# Fitting a nanobody to the helices and loop of a four-helix bundle

This site asks a binder to do two kinds of chemistry at once. Its helices mix hydrophobic side chains with charged ones, which are costly to bury without a partner. Beside them runs a loop rich in proline and asparagine, whose amides need well-aimed hydrogen bonds to replace the water they lose.

The target is a four-helix bundle protein from bacteria of the candidate phyla, and the binder is a 126-residue nanobody. Nothing here has been made or tested, so all structures and binding effects are predictions.

Target sequence: MESYKKLTTYILATIIFDLTIVFCRRWIDPKSRTTDQMIQAARSGKQNIAEGASVQSLESYIKLLGVTEGSQRELAADFEDFLRQRKLPIWEKDNPGVRRFRKFRAIWLKPNQPNTPNLPNSPVEAANMLLTFCQMETFLLKRQIEALKDKFVREGGFRENLFKKRLDYRHKTGTIQKAL

Starting nanobody: QVQLQESGGGLVAAGGSLRLSCAASGNTLNVIEMGWYRQAPGKERELVASIYLSDITKYADSVKGRFTISRDNAKNTVYLAMASLKPEDTAVYYCAAKALGNVSVENVFRPGKIYWGQGTQVTVSS

A model of the two together, with the target as the first chain:
């Protein structure tokens, strides 16, 4: 299994993508541009995590994860608009449903075979669930990005590490200039 | 509420190829994953390959590089292209579909419903 497929952010992005497709099938006109835009945002978020894991540069990886976070925020806004336009409530974080959805991380985000949860049968519940999942995803992505930034500060970037390797080669070949 | 119809099984010589098909009908709007499991005599049913709505695929290690799962969304049909078949691939192959239920918010984390086909025999002779 590719290592990025074990990342909680990738697993959750995959779940959000699959649930967004079912959501659109249930409650949005399949011919509308809204359906296409929501599905594209969810797909882009997942795909950018996968692409980011294959790059050799920490800077490029951090940038791709930032694009993923932007896509998830765009999708979150789409679920908020769905609720607002239908005069349905956006649930606050202390809502029992939101608290239940936030427990998902401990129950369902297992490596190798994520168990996609059921989508609630009402549009208000389903949209608030997906909104909550998008918010969880952006939180997790922020943590992942911060960990990579800390690694970059400690270890240097790809170009800096290549420079260090070039300098080490010069030292081995007798081109070292002694400092005082 | 989801019916699965397999086809394409049969007898084939080692090194040969087969293509399994599984057509889903009924209430398919909630199907999020389809795939194949297989069960050889005296063994437990095991995952062979599956495909999600996200187009993510999973394969058993024993079939990677030889089997390819694909989907035709217009027909609600999944395919398993099996190449370089070996006698140990002999089994009954079952189509499976995982569907999201219509549940209240309290039950979203209960396991989804899995639908099974009747199975199709694949026999690989040496």
């Amino acid at each position: 299994m590719e290592s990025y497929k074990k990342l909680t952010t990738y697993i959750l992005a995959t779940i959000i993508f699959d649930l967004t497709i079912v959501f659109c099938r249930r409650w949005i006109d399949p011919k509308s541009r809204t359906t296409d835009q929501m599905i594209q945002a969810a797909r882009s978020g997942k795909q950018n995590i996968a692409e980011g894991a294959s790059v050799q540069s920490l800077e490029s990886y951090i940038k791709l994860l930032g694009v993923t976070e932007g896509s998830q925020r765009e999708l979150a806004a789409d679920f908020e608009d769905f609720l607002r336009q239908r005069k349905l409530p956006i649930w606050e974080k202390d809502n029992p449903g939101v608290r239940r959805f936030r427990k998902f991380r401990a129950i369902w985000l297992k490596p190798n075979q994520p168990n996609t949860p059921n989508l609630p049968n009402s549009p208000v519940e389903a949209a608030n669930m997906l909104l909550t999942f998008c918010q969880m995803e952006t939180f997790l992505l922020k943590r992942q990005i911060e960990a990579l930034k800390d690694k970059f500060v400690r270890e240097g970037g790809f170009r800096e590490n290549l420079f260090k390797k070039r300098l080490d080669y010069r030292h081995k070949t007798g081109t070292i200039q002694k400092a005082l | 509420q989801v019916q699965l119809q397999e086809s394409g099984g049969g007898l084939v010589a080692a090194g040969g190829s087969l293509r399994l098909s599984c057509a889903a009908s009924g209430n398919t709007l909630n199907v999020i994953e389809m795939g194949w499991y297989r069960q050889a005599p005296g063994k437990e049913r095991e995952l062979v390959a599956s495909i999600y709505l996200s187009d993510i695929t999973k394969y058993a290690d024993s079939v990677k590089g030889r089997f390819t799962i694909s989907r035709d969304n217009a027909k609600n049909t999944v395919y398993l292209a099996m190449a370089s078949l070996k006698p140990e691939d002999t089994a009954v192959y079952y189509c499976a579909a995982k569907a999201l239920g219509n549940v209240s918010v309290e039950n979203v984390f209960r396991p989804g419903k899995i639908y099974w086909g009747q199975g199709t025999q694949v026999t690989v002779s040496s």

Numbering is sequential along each chain and follows no antibody scheme. Each step swaps one or two binder residues in the working design, the best so far.

## CDR3 and the target's loop

Step 1 is R110→Y. The binder's R110 hydrogen-bonds through its backbone to target N118. Scoring the swap suggests essentially unchanged binding, and it is not kept. Tyrosine makes the same bond, as a main-chain contact often allows.

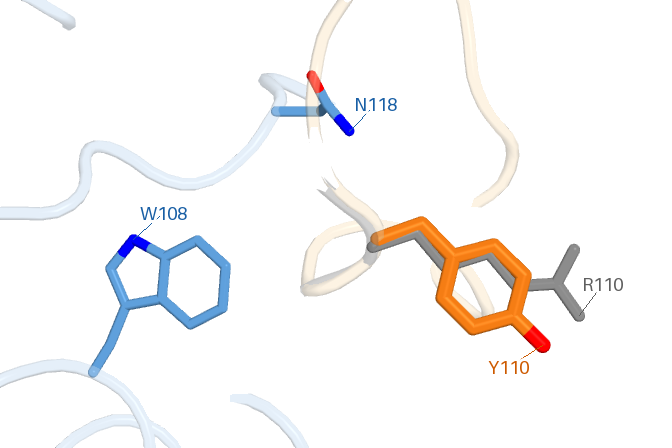
R110→Y near W108 and N118, with the old side chain gray, the new one orange and target residues blue. Only one of the repeated predictions is pictured each time, with dashes for its possible hydrogen bonds; a bond that most other predictions lack is treated as absent in the text.

Step 2 is V103→T. The valine rests on target N118 and forms a backbone-to-backbone hydrogen bond with N121. Given this swap, the model expects unaltered binding, so valine stays. Threonine preserves both contacts, probably because it has nearly the same shape.

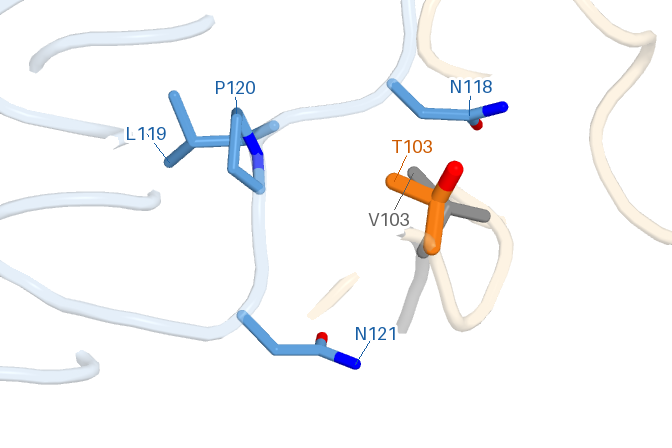
V103→T beside target N118, L119, P120 and N121.

Step 3 is L100→F + P111→Y. The leucine lies against target V22 and N118, while the proline only grazes N118. Compared with the working design, the variant is predicted to bind far more weakly and is dropped. The model cannot place it reliably. Two aromatic rings may crowd the site, but neither can be blamed separately.

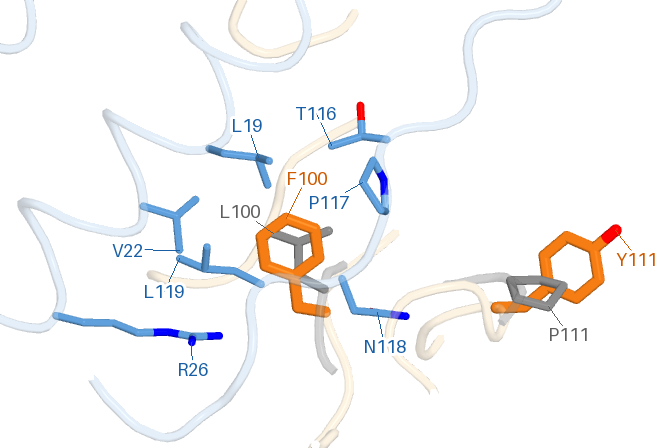
L100→F + P111→Y with target V22, T116 and N118.

Step 4 is G112→N, at a glycine that hardly reaches target N118. Set against the working design, the variant shows superior predicted binding and takes its place. The asparagine hydrogen-bonds to N118 and to the backbone of target T116. An amide can both donate and accept, which likely suits this polar loop.

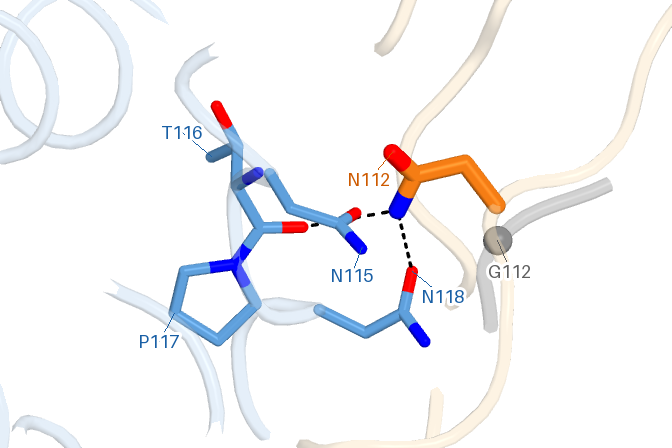
G112→N beside target N115, T116, P117 and N118.

Step 5 is V103→L, at the valine touching target N118 and N121. Predicted binding after the swap is reduced, and valine stays. Leucine still meets N118, and binder V108 gains a hydrogen bond to it, but the backbone bond to N121 disappears. Valine and threonine both branch at the β-carbon, which may favor the backbone shape that bond needs.

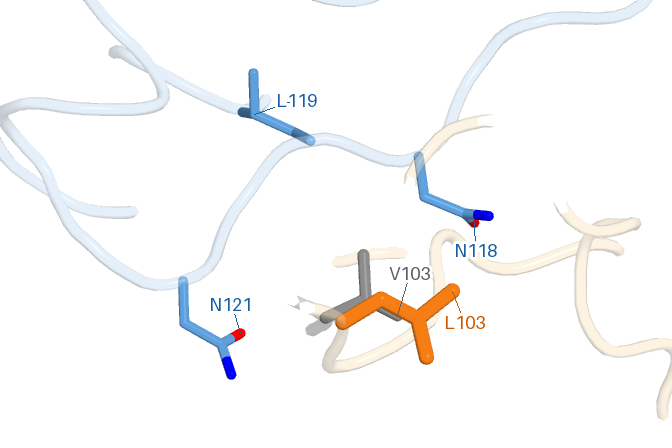
V103→L with target N118, L119 and N121.

## CDR2 on the helical face

Step 6 looks at I56→V, where the isoleucine contacts target Y10 and T14. The prediction is no real effect on binding, and the swap is not kept. Valine retains T14 and loses Y10, while binder S54 gains a hydrogen bond to target D18. The extra methyl group seems dispensable.

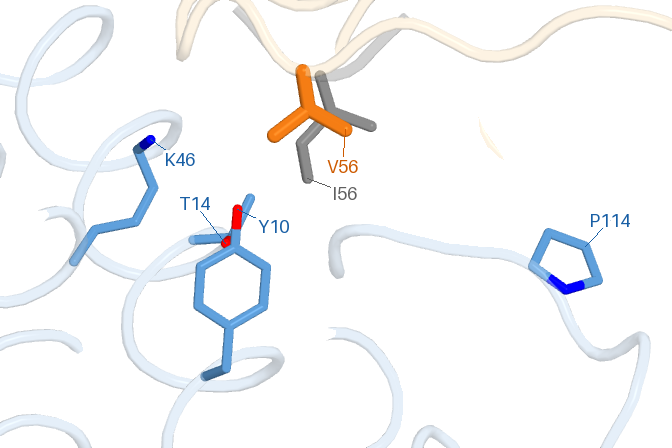
I56→V near target Y10, T14 and K46.

Step 7 is S54→K. The serine sits against target F17 and K46, and its backbone hydrogen-bonds to D18. Scoring suggests poorer binding, so serine remains. Lysine touches F17 and I21 but loses D18 and K46, and binder I32, I56 and E106 each lose a contact. A long, positive side chain near target K46 plausibly shifts the whole binder.

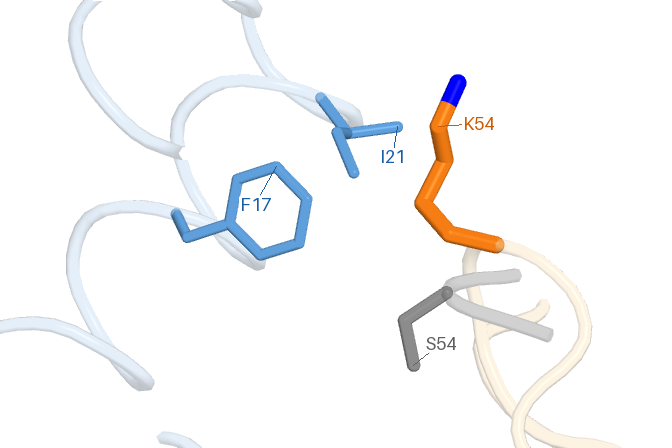
S54→K near target F17 and I21, with the old binder laid onto the new pose.

## Along CDR3

Step 8 is G101→L. The glycine's backbone hydrogen-bonds to target N118. Given leucine, the model expects improved binding, and this becomes the working design. The bond survives, and the new side chain leans against N118. Binder V108 also gains a bond to N118, and binder N112 settles against target N115. Leucine may cover the polar contacts while making CDR3 less flexible.

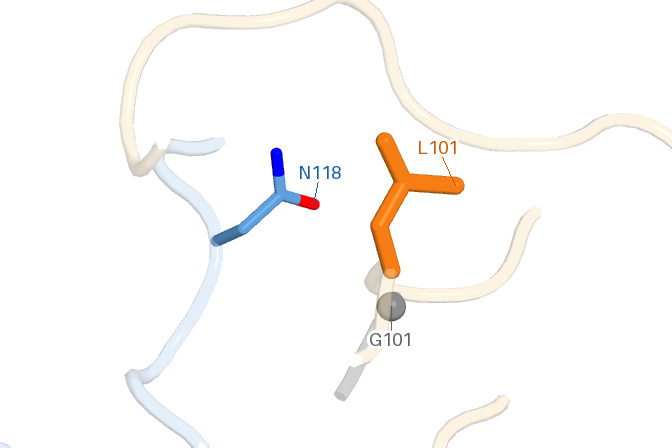
G101→L beside target N118.

Step 9 is K98→R. The lysine hydrogen-bonds to the backbone of target P114. The variant and the working design are predicted to bind about equally, so lysine stays. Arginine loses that bond and merely brushes target N115, while binder D55 gains a salt bridge with target R43. The loss and gain may cancel.

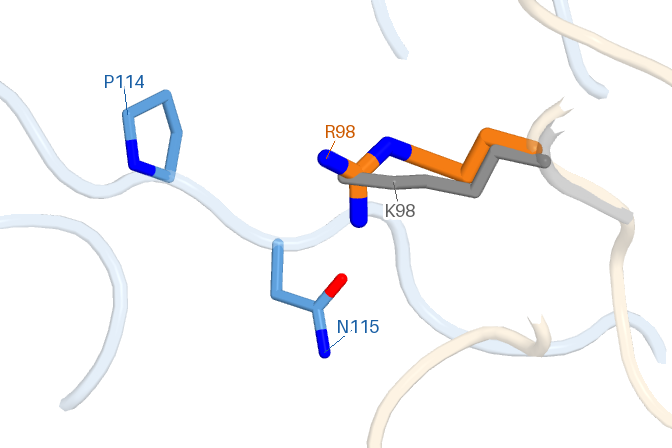
K98→R near target P114 and N115.

Step 10 is E106→R + F109→N. The backbone of E106 hydrogen-bonds to target R100, and F109 nestles among target R100, F104, W108 and P117. Set against the working design, the variant has far inferior predicted binding and is discarded. No dependable pose emerges. Removing a ring from an aromatic patch and placing arginine near arginine could each be costly, but this step cannot separate them.

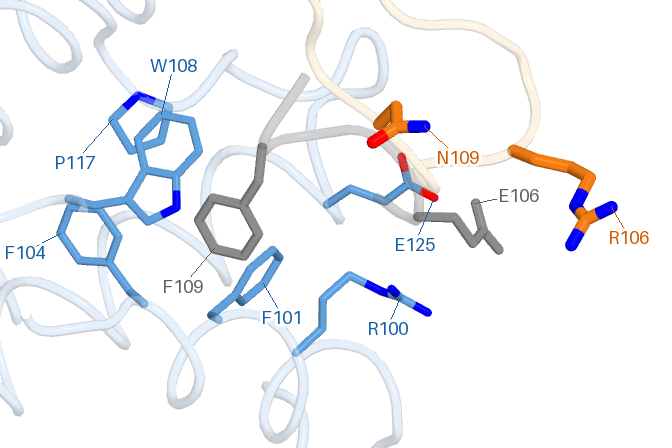
E106→R + F109→N laid onto the earlier design's pose, with target R100, F104, W108 and P117.

## The three CDRs around the D18 helix

Step 11 is Y52→R + I56→V. The tyrosine only skims target D18, and the isoleucine touches Y10 and T14. Predicted binding after the pair is improved, and both swaps enter the working design.

R52 lies along target T14 and D18, forms a salt bridge with D18 and hydrogen-bonds to T116, linking helix and loop. V56 meets T14 and K46. Binder T57 and V105 gain backbone bonds to target K5 and E125, respectively, while binder L29 and E106 each lose a contact. Since I56→V alone was neutral on an earlier design, arginine is the likelier source of the gain.

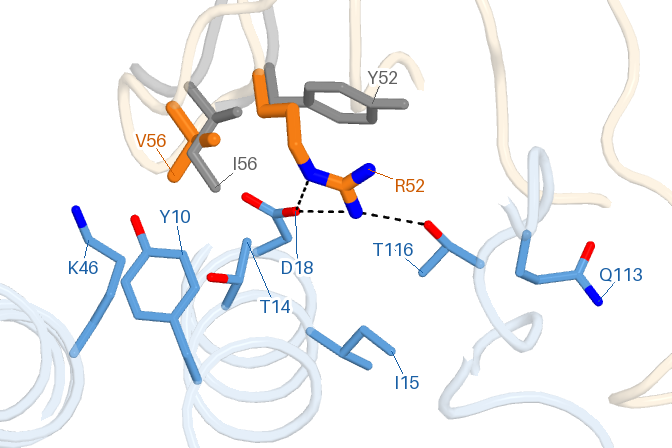
Y52→R + I56→V with target T14, D18, K46 and T116.

Step 12 looks at T28→S + I32→L in CDR1. The threonine has marginal contact with target R25, and the isoleucine rests on T116. The prediction is a large reduction in binding, and neither swap is kept. S28 just reaches target N121, while L32 touches L19, T116 and N118. CDR3 gains contacts too, but binder R52, L53 and V56 each lose one. CDR2 may be displaced, though the contacts do not explain so large a drop.

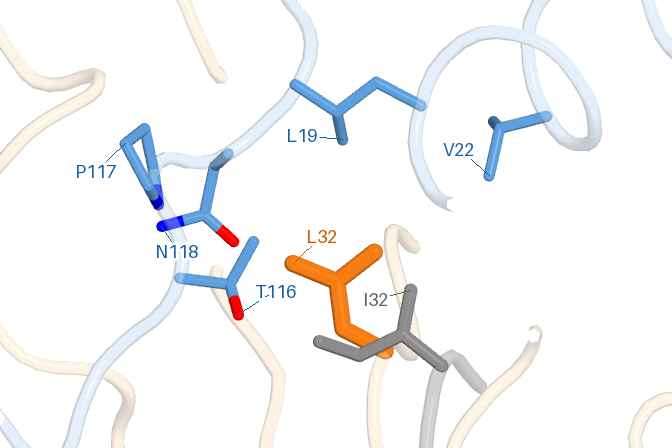
I32→L with target L19, T116 and N118.

Step 13 is R52→T + L53→F. The arginine engages target T14, D18 and T116, and the leucine lies across D18, I21 and R25. Scoring suggests poorer binding, so the pair is dropped. Threonine scarcely meets D18, phenylalanine keeps only R25, and binder S54 loses its backbone bond to D18. Despite small gains elsewhere, the loosened hold on D18 probably matters, although the two swaps cannot be weighed separately.

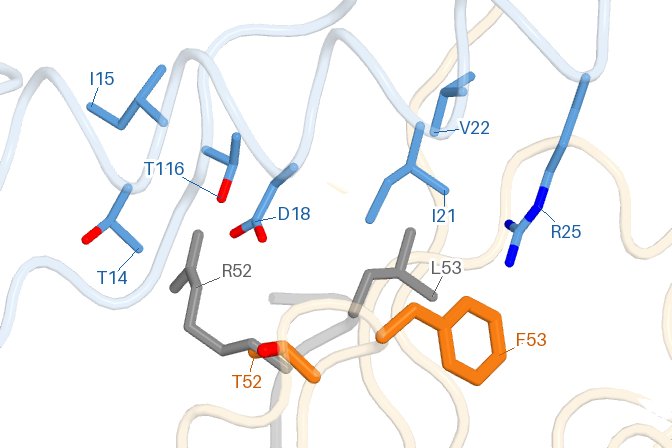
R52→T + L53→F with target D18, I21, R25 and T116.

Step 14 is N30→D + L100→P. The asparagine hydrogen-bonds to target R26, and the leucine now contacts L19, V22 and T116. Given both swaps, the model expects greatly diminished binding, and the working design stands. D30 forms a salt bridge with R26, but P100 touches only N118, and the backbone bonds to target K5 and E125 vanish. Lost hydrophobic contact and proline's backbone constraint are plausible causes, though neither swap is isolated.

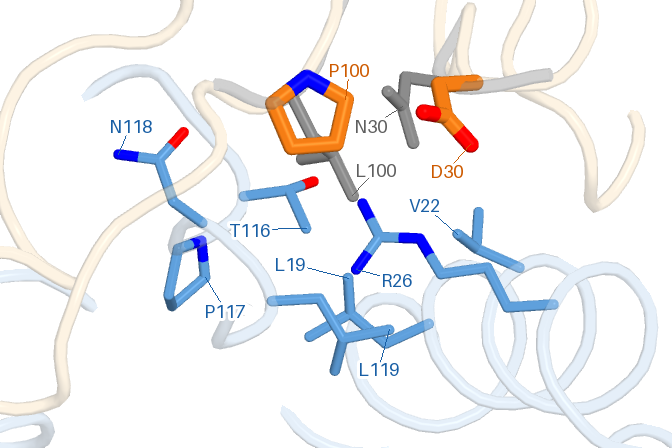
N30→D + L100→P with target L19, V22, R26 and N118.

Step 15 is L53→I, at the leucine spanning target D18, I21 and R25. The variant and the working design are predicted to bind much the same, so leucine stays. Isoleucine keeps D18 and I21 but loses R25, and binder S54 and E106 each give up a contact. An aliphatic side chain of this size appears sufficient.

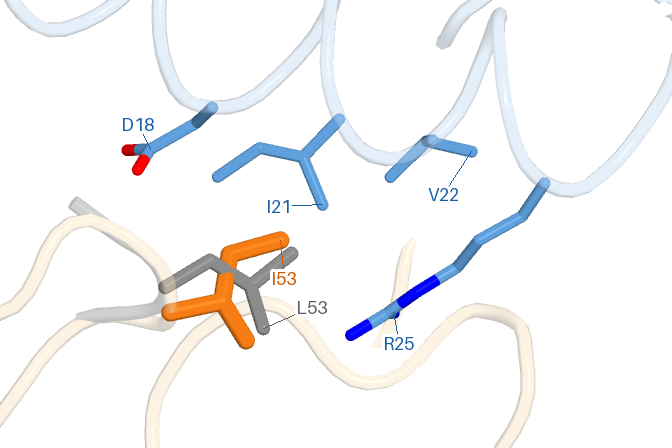
L53→I beside target D18, I21 and R25.

## Contacts spanning helix and loop

Step 16 is E106→Q + N112→D. The glutamate lies against target R100, and the asparagine hydrogen-bonds to N115, T116 and N118. Set against the working design, the variant shows inferior predicted binding and is set aside. Q106 keeps its contact, but D112 retains only a faint touch on N118, and binder K98 and V105 lose hydrogen bonds. The contacts point toward position 112, where a carboxylate cannot donate as the amide does, though the glutamine may contribute.

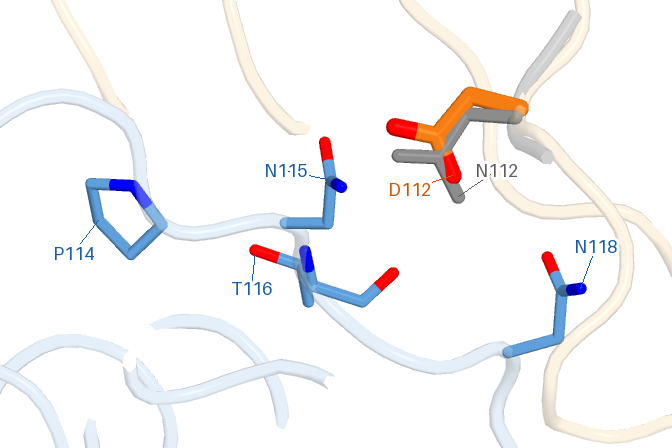
N112→D near target N115, T116 and N118.

Step 17 is S54→W + L100→R. The serine touches target F17 and K46 and hydrogen-bonds to D18, while the leucine contacts L19, V22 and T116. Predicted binding after the pair is sharply reduced, and both are rejected. The model finds no trustworthy arrangement for the complex. Either a bulky ring in serine's place or a charge against hydrophobic residues could be responsible.

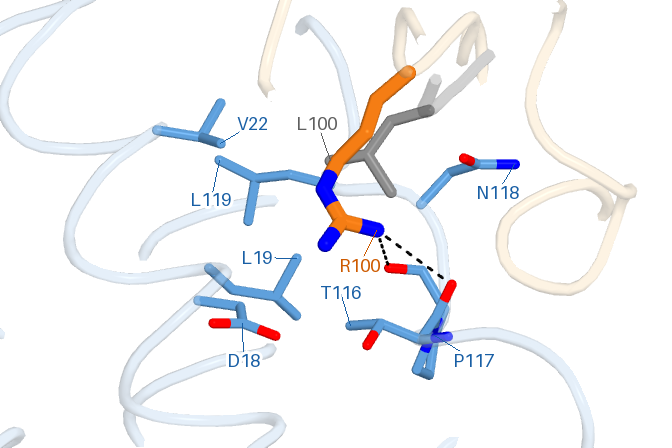
L100→R with target L19, V22 and T116.

Step 18 looks at R52→G, removing the side chain that engages target T14, D18 and T116. The prediction is reduced binding, so arginine stays. Glycine makes no lasting contact, and binder L53, S54 and V56 each lose one, with only small gains elsewhere. This single swap supports the inference that arginine both pairs with D18 and steadies CDR2.

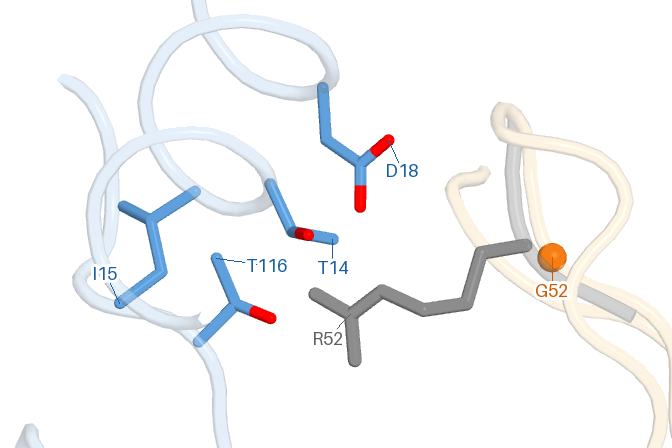
R52→G with target T14, D18 and T116.

## What the target asks of a binder

The best design carries Y52→R + I56→V + G101→L + G112→N. It is predicted to bind far better than the starting nanobody, and its interface is modelled with confidence.

Final nanobody: QVQLQESGGGLVAAGGSLRLSCAASGNTLNVIEMGWYRQAPGKERELVASIRLSDVTKYADSVKGRFTISRDNAKNTVYLAMASLKPEDTAVYYCAAKALLNVSVENVFRPNKIYWGQGTQVTVSS

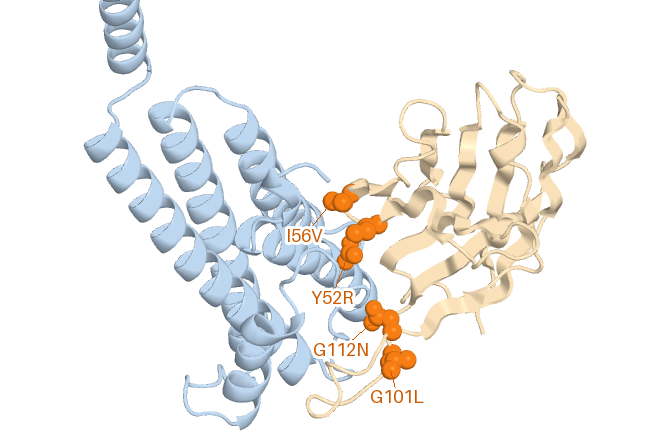
The final complex, with the target pale blue, the binder pale orange and the changed side chains as orange spheres.

On the helical face, the predictions favor arginine at binder position 52, bridging target D18 and T116. Next to it they favor a medium aliphatic residue at 53 and a small serine at 54, with either valine or isoleucine at 56.

At the target's loop, N118 is the hub. The predictions favor asparagine at binder 112 for hydrogen bonding, leucine at 101 to lie against N118, and a small β-branched residue at 103 to preserve the backbone bond to N121. Position 110 binds through its backbone and accepts arginine or tyrosine.

Hydrophobic contact comes from binder L100 against target L19 and V22, V108 against F101, P120 and M129, and F109 against F104, W108 and P117. Every variant altering L100 or F109 fares far worse, though always with a second swap, and V108 is never varied.

The predictions argue against losing the arginine at 52, placing lysine at 54 or using leucine at 103. On weaker evidence from paired swaps, they also discourage aspartate at 112, leucine at 32, and aromatic, charged or proline replacements at 100.